# Side-chain recognition between a minibinder and a DUF4189 protein

The target is a DUF4189 domain-containing protein from Pseudomonadota.

Target sequence: MKFISILNILPLLYCLSMSAHAEGNCPSGYYPIGGAATAACAPIPGGGSGYGQPTAQDLPAPVWEDRWGAIAFDGPKGILGAADGRRSEQAAKSAALIDCYAKGGGVCQSELIYRNGCAAFTIGDRNYYRGSSAILHQAVAEGLKLCNEKDKNCETYYSACSLPIRIR

Starting minibinder: NKYGYSIEEIRLLIQRELRKIPKYRPENVPFFPEFKDTDGDGYYDIVDVYVPSYIRDENGNRVPDYEDVRVYRFRITKDGLELIEEQ

Structure prediction before any mutation:
């Protein structure tokens, strides 16, 4: 009776403790992406050359700068403006609005703002849908999934990444 | 909006208000409005106006600097636009 109760509690506590944490540093050869709610690590493209160096443990953890992206849209005209790789939320929003108006938008509005990750903008017959992920093809898949659940003739209209930049 | 301004009229009003700001000359620098209905009545009541600064490129041409953008928030009123916030 006592041992059965203890065994049942231990697996639950173990699972809870193991689920606590991924907020923080990424392993060597990876960089952090997403926000606190979507925090993840992605491989450094072509930049994994630091792996295997004998001084990696002696160096401070990598330092990353945030990078922002944004999407602006004129719904009636179907005109999309976008920006990625910007240093602030406001810079991303303004660049996306500028791009939307430069393409002939009449009333452009900010529709999506993202940081340190990838996003997709998917259009169906009735509405538009947004996906986000650490990895571009997953952001695209999320947008299509949401669209296909609620809409028809779903098409990815735009997708991009604004990944953080390693500065150390 | 509930005062009957067209989008074109609001753009003219924006230009007039931006001329009052000494740091920018809107006649030579583009501005990009974002219209908002913050009280949910179906009419735009706020316009946020994004105004990038410019820098000169290697050929002397003025180009926007997207890293240095000011935002001016105007309330749409029966008497025109009222500046309520600058960022």

All structures and outcomes described here are computed predictions, and none has been checked by experiment.

## The binder's strands and the target's helix

The first mutant, R11L/Y50M, underperforms the starting design in silico. The binder's Tyr50, on its second strand, lies against Lys93, Ser94 and Leu97 of the target's helix and hydrogen-bonds to Lys93. Arg11, on the binder's first helix, only grazes the target's Tyr101 and Gly106. The mutant cannot be placed reliably on the target. Methionine lacks tyrosine's ring and hydroxyl, which may matter, but either change could be responsible.

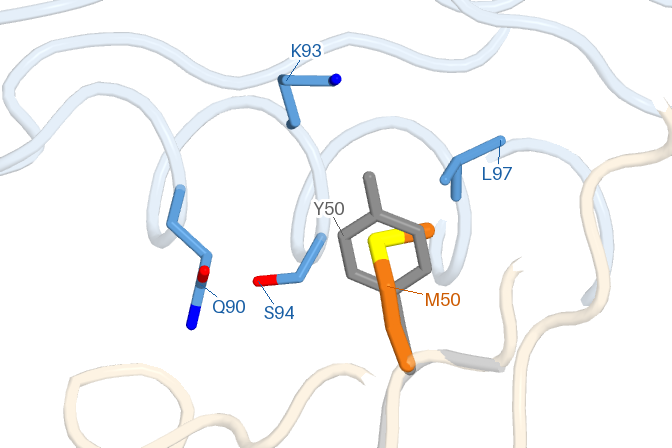
Y50M laid onto the earlier design's pose, with the old side chain gray, the new one orange, and the target's Gln90, Lys93, Ser94 and Leu97 blue. Each close-up shows one of several predicted models, with close polar atoms joined by dashes; some don't hold up in repeat predictions, and the text doesn't count them.

With E34F/V69E, the modelled interaction gets weaker. Glu34, on the binder's first strand, hydrogen-bonds to both the backbone and the side chain of the target's Ser110. The binder's Val69 rests on the target's Ser94 and has a backbone hydrogen bond with Gln90. No dependable complex emerges for the mutant, plausibly because it puts a nonpolar ring at a polar contact and a charge at a nonpolar one.

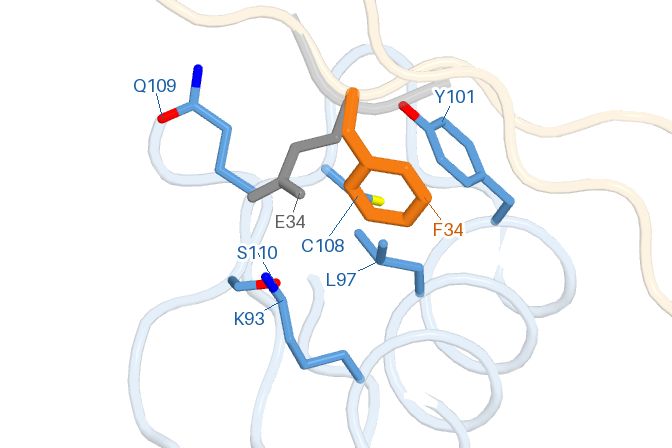
E34F laid onto the earlier design's pose, with target residues including Lys93, Gln109 and Ser110.

V69Y/Q87Y is predicted to weaken binding. The binder's Val69, on its fifth strand, sits close against the target's helix, whereas its terminal Gln87 only brushes the target's Gln90. Tyrosine may be too bulky for the space that valine occupies, although the mutant's placement is uncertain and the two changes cannot be separated.

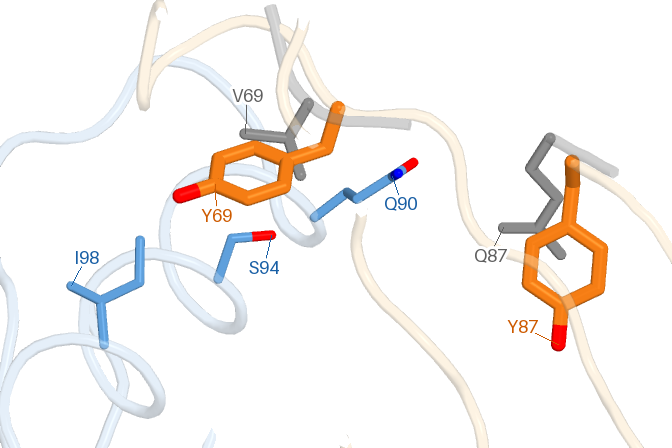
V69Y and Q87Y with the target's Gln90, Ser94 and Ile98.

The single change F32Q underperforms in silico. Phe32, on the binder's first strand, lays its ring against the target's Ile98, a typical hydrophobic pairing. Glutamine offers less nonpolar surface and apparently cannot stand in for the ring in this sequence. The model settles on no clear arrangement, so the glutamine's own contacts are unknown.

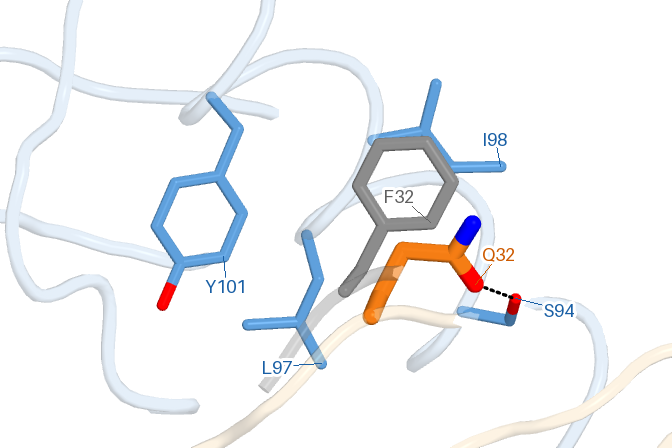
F32Q with the target's Ser94, Leu97, Ile98 and Tyr101.

R11L/P52I also weakens the modelled interaction. The binder's Arg11 lies at the fringe, by the target's Tyr101 and Gly106, and its Pro52 has no lasting contact with the target, yet the mutant has no well-defined binding mode. The contacts do not explain this result. The starting design remains the incumbent, the best design so far.

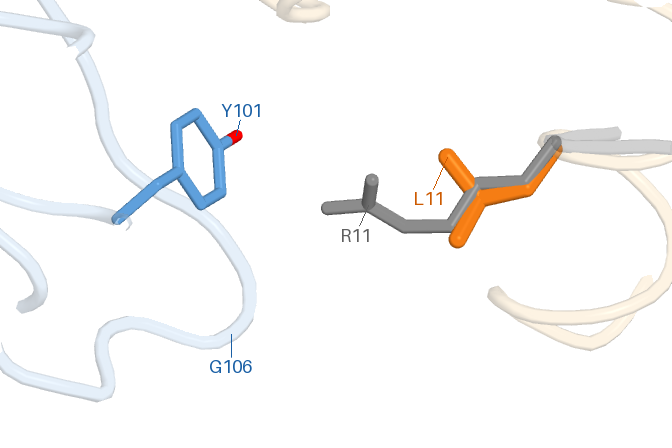
R11L with the target's Tyr101 and Gly106.

## The rim and the patch around target Ile98

Q87N is predicted to strengthen binding, and this mutant becomes the incumbent. Asparagine keeps the amide on a side chain one carbon shorter and, like glutamine, makes only glancing contact with the target's Gln90. Elsewhere, the binder's Glu34 gains a salt bridge with the target's Lys93. The benefit therefore seems indirect, perhaps a small adjustment in how the binder sits.

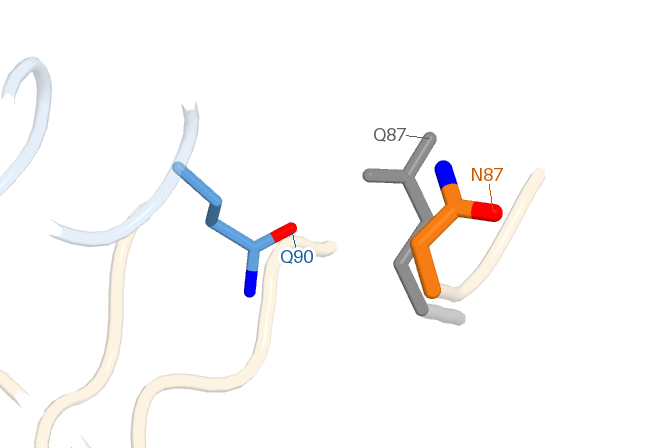
Q87N with the target's Gln90.

F32H/V69E underperforms the incumbent in silico by a wide margin. In the incumbent, the binder's Phe32 leans on both Ile98 and Tyr101 of the target, while Val69 still meets the target's Gln90 and Ser94. The mutant yields no trustworthy complex. Every mutant so far that replaces Val69 has lost ground, which casts suspicion on the glutamate without clearing the histidine.

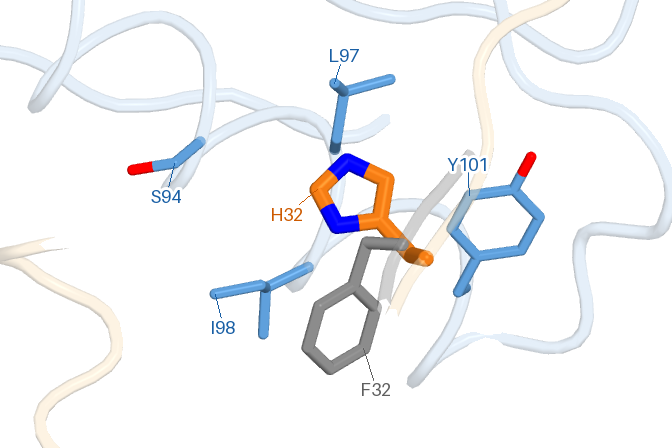
F32H laid onto the earlier design's pose, with the target's Ser94, Leu97, Ile98 and Tyr101.

With P30E/F32Q, the modelled interaction gets much stronger, and both changes join Q87N in the incumbent. The binder's Pro30, in a loop, has no persistent target contact, whereas Glu30 just reaches the target's Ile98. The binder's Gln32 lies against the target's Leu97 and Ile98, where phenylalanine meets Ile98 and Tyr101.

Contacts shift well beyond these positions. The binder's Glu34 now rests on the target's Gln109, and its Glu67 forms a salt bridge with the target's Arg86. The target's Lys93 loses its salt bridge to Glu34 and its hydrogen bond to Tyr50, but is also relieved of the like charge of the binder's Lys36. Since F32Q alone sets the starting design back, its value seems to depend on Glu30, Asn87 or both, perhaps through a reseating of the whole binder.

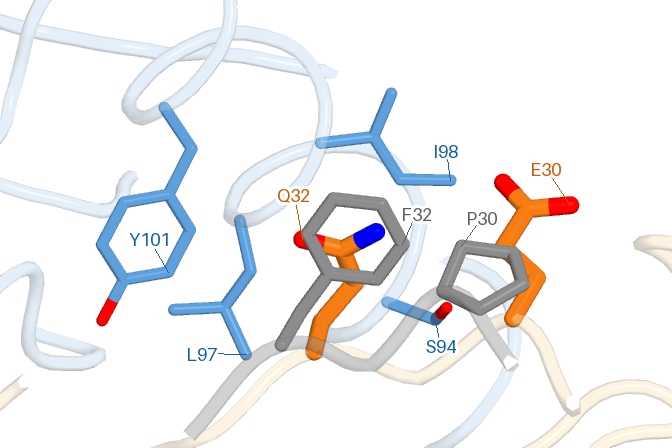
F32Q and P30E with the target's Ser94, Leu97, Ile98 and Tyr101.

## Around target Tyr101 and Val107

R11E/V69M is predicted to weaken binding greatly. The incumbent's Val69 nestles among the target's Gln90, Ala91 and Ser94, and its Arg11 skims the target's Tyr101. Methionine is nonpolar too, but its length may suit this site less well than valine's compact branch. The charge reversal at position 11 could equally contribute, and the mutant's geometry is too uncertain to decide.

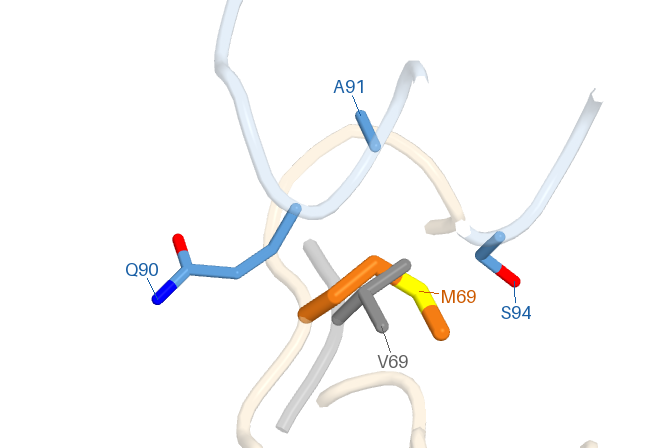
V69M with the target's Gln90, Ala91 and Ser94.

The modelled interaction also gets much weaker with I7E/R11Y. Ile7, on the binder's first helix, makes a hydrophobic contact with Val107 in a target loop, while Arg11 has only its light touch on the target's Tyr101. No convincing placement is found for the mutant. A carboxylate would be a poor partner for valine, though the tyrosine's share in the loss is unknown.

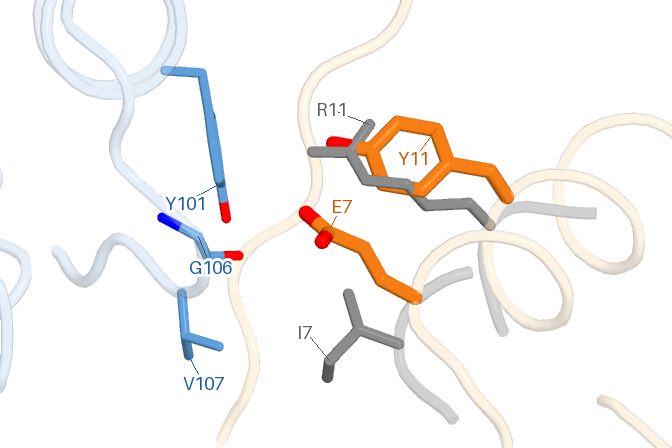
I7E and R11Y with the target's Tyr101, Gly106 and Val107.

P33V heavily underperforms the incumbent in silico. Pro33, on the binder's first strand, sits against the target's Tyr101 and forms a backbone hydrogen bond with it. Valine keeps that bond but loses the close fit, and the binder's Ile7 and Phe35 both lose their hold on the target's Val107. Proline rings often pair well with aromatic rings, and this one may also shape the strand so that neighbouring contacts can form.

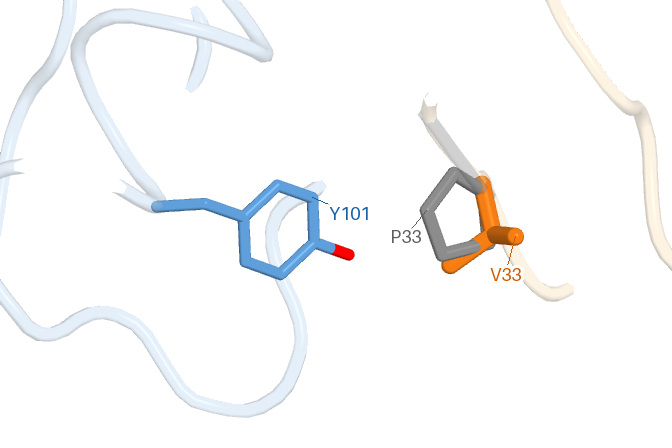
P33V with the target's Tyr101.

## The target's arginines and the binder's first strand

E67D leaves predicted binding essentially unchanged, so the incumbent stays. Glu67, in a binder loop, forms a salt bridge with the target's Arg86, lies against Arg87 and hydrogen-bonds to that residue's backbone. The shorter aspartate keeps only the nonspecific contact with Arg87. The lost polar interactions seem to bring little net benefit, as is common where water competes for charged groups.

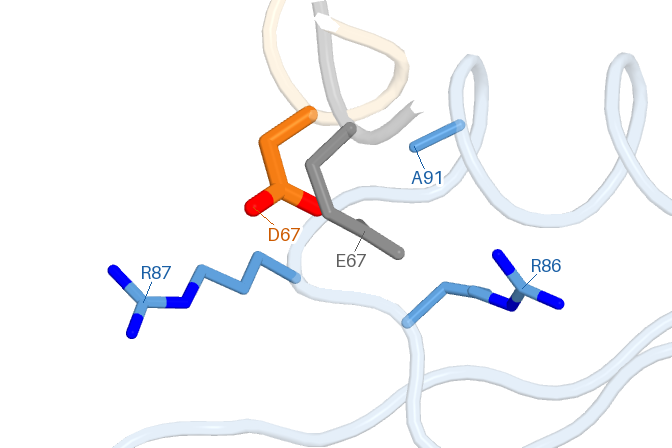
E67D with the target's Arg86, Arg87 and Ala91.

R11A/Q32G is predicted to weaken binding sharply. The binder's Ala11 gives up arginine's marginal contact with the target's Tyr101. Where Gln32 fits against the target's Leu97 and Ile98, glycine scarcely reaches them or Tyr101. Further away, the binder's Glu34 loses a hydrogen bond to the target's Ser110, and Glu67 loses its salt bridge with the target's Arg86. Glycine may both empty the patch and loosen the strand, but its effect is not isolated.

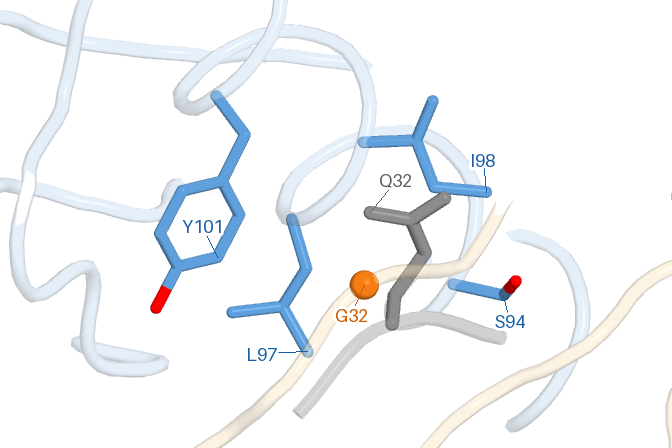
Q32G with the target's Ser94, Leu97, Ile98 and Tyr101.

R19K/E67D outperforms the incumbent in silico, and both changes are carried forward. Position 19, on the binder's first helix, makes no regular target contact as either arginine or lysine. The binder's Asp67 stays against the target's Arg87 and now forms a salt bridge with it, replacing glutamate's bridge to Arg86 and hydrogen bond to the Arg87 backbone. Because E67D alone is neutral in the same incumbent, Lys19 appears to make the difference, by itself or together with the aspartate. The contacts do not show how.

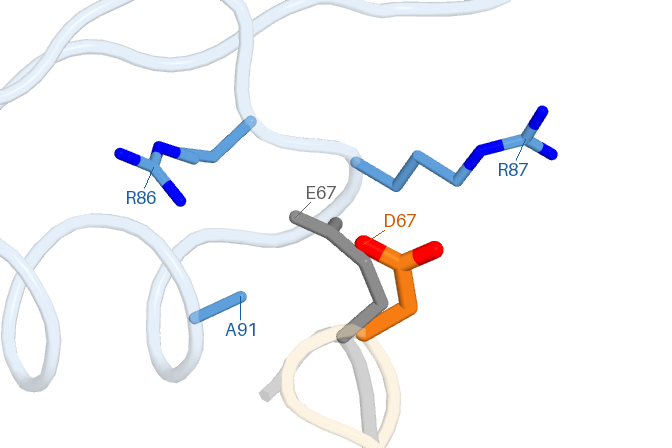
E67D with the target's Arg86, Arg87 and Ala91.

With E34Q, the modelled interaction gets far weaker. The binder's Glu34 lies along Gln109 and Ser110 of a target strand and hydrogen-bonds to the serine's backbone and side chain. Glutamine has almost the same shape, yet the mutant cannot be positioned with any assurance. The site probably favors a carboxylate, whose oxygens can accept hydrogen bonds from a backbone NH and a hydroxyl together. An amide loses the charge and replaces an acceptor with a donor.

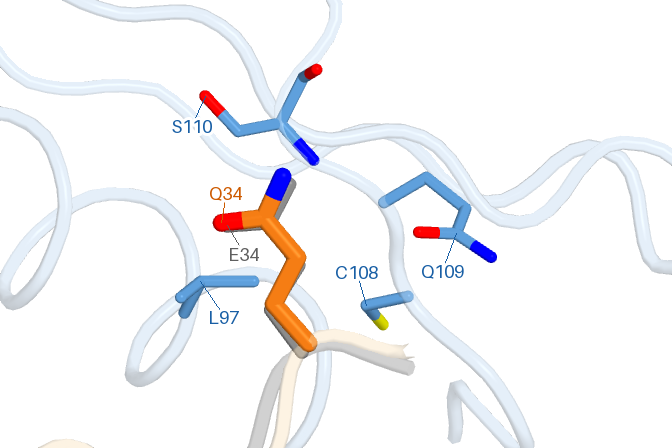
E34Q with the target's Leu97, Cys108, Gln109 and Ser110.

D67E/V69Y substantially underperforms in silico. The incumbent's Asp67 pairs with the target's Arg87, and its Val69 fits among the target's Gln90, Ala91 and Ser94, whereas the mutant has no credible bound arrangement. Glutamate and aspartate perform alike at position 67 in an earlier sequence, so crowding by tyrosine is the likelier cause, though this pair cannot establish it.

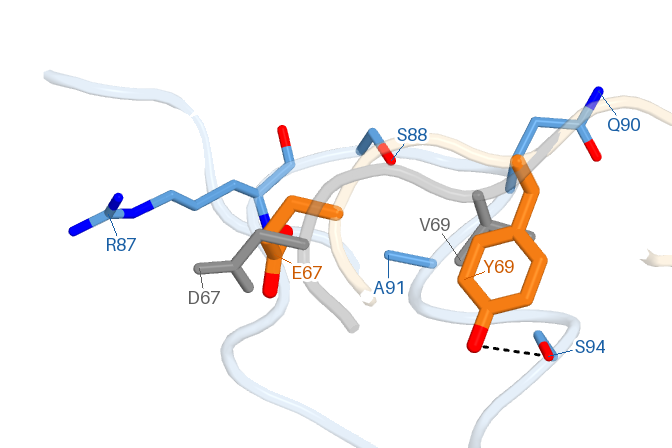
V69Y and D67E with the target's Arg87, Ser88, Gln90, Ala91 and Ser94.

## The whole interface

The best design overall carries R19K/P30E/F32Q/E67D/Q87N. It far outperforms the starting design in silico, and its interface is predicted with confidence.

Final minibinder: NKYGYSIEEIRLLIQRELKKIPKYRPENVEFQPEFKDTDGDGYYDIVDVYVPSYIRDENGNRVPDYDDVRVYRFRITKDGLELIEEN

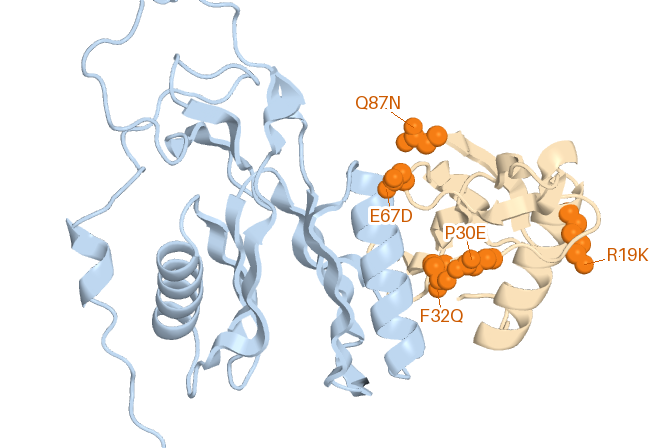
The whole final complex, with the target pale blue, the binder pale orange, and side chains that differ from the start as orange spheres.

The predictions favor a binder whose first strand spans the target's helix and strand. The clearest preferences, each supported by a single change, are for proline at binder position 33, against the target's Tyr101, and glutamate at 34, facing the target's Ser110. Beside them, the binder's Phe35 has a backbone hydrogen bond with the target's Gln109 and joins Ile7 and Tyr44 in giving the target's Val107 nonpolar partners.

Along the target's helix, the favored design sets Tyr50 against Lys93, Ser94 and Leu97, Tyr66 against Ile98, and compact valines at 69 and 71 by Gln90. Binder position 32 appears to need a side chain that reaches the target's Ile98, with glutamine favored only in the company of Glu30 and Asn87. At binder position 67, either acidic residue can pair with a target arginine, and aspartate combined with Lys19 fares best.

The predictions argue against valine at 33 and against removing the carboxylate at 34. They also disfavor every mutant that puts a larger or charged residue at 69, glycine or histidine at 32, glutamate at 7, methionine at 50, or a replacement for Arg11. Those changes all come in pairs, so each is a less certain warning. Even conservative changes are best judged in the sequence that will carry them.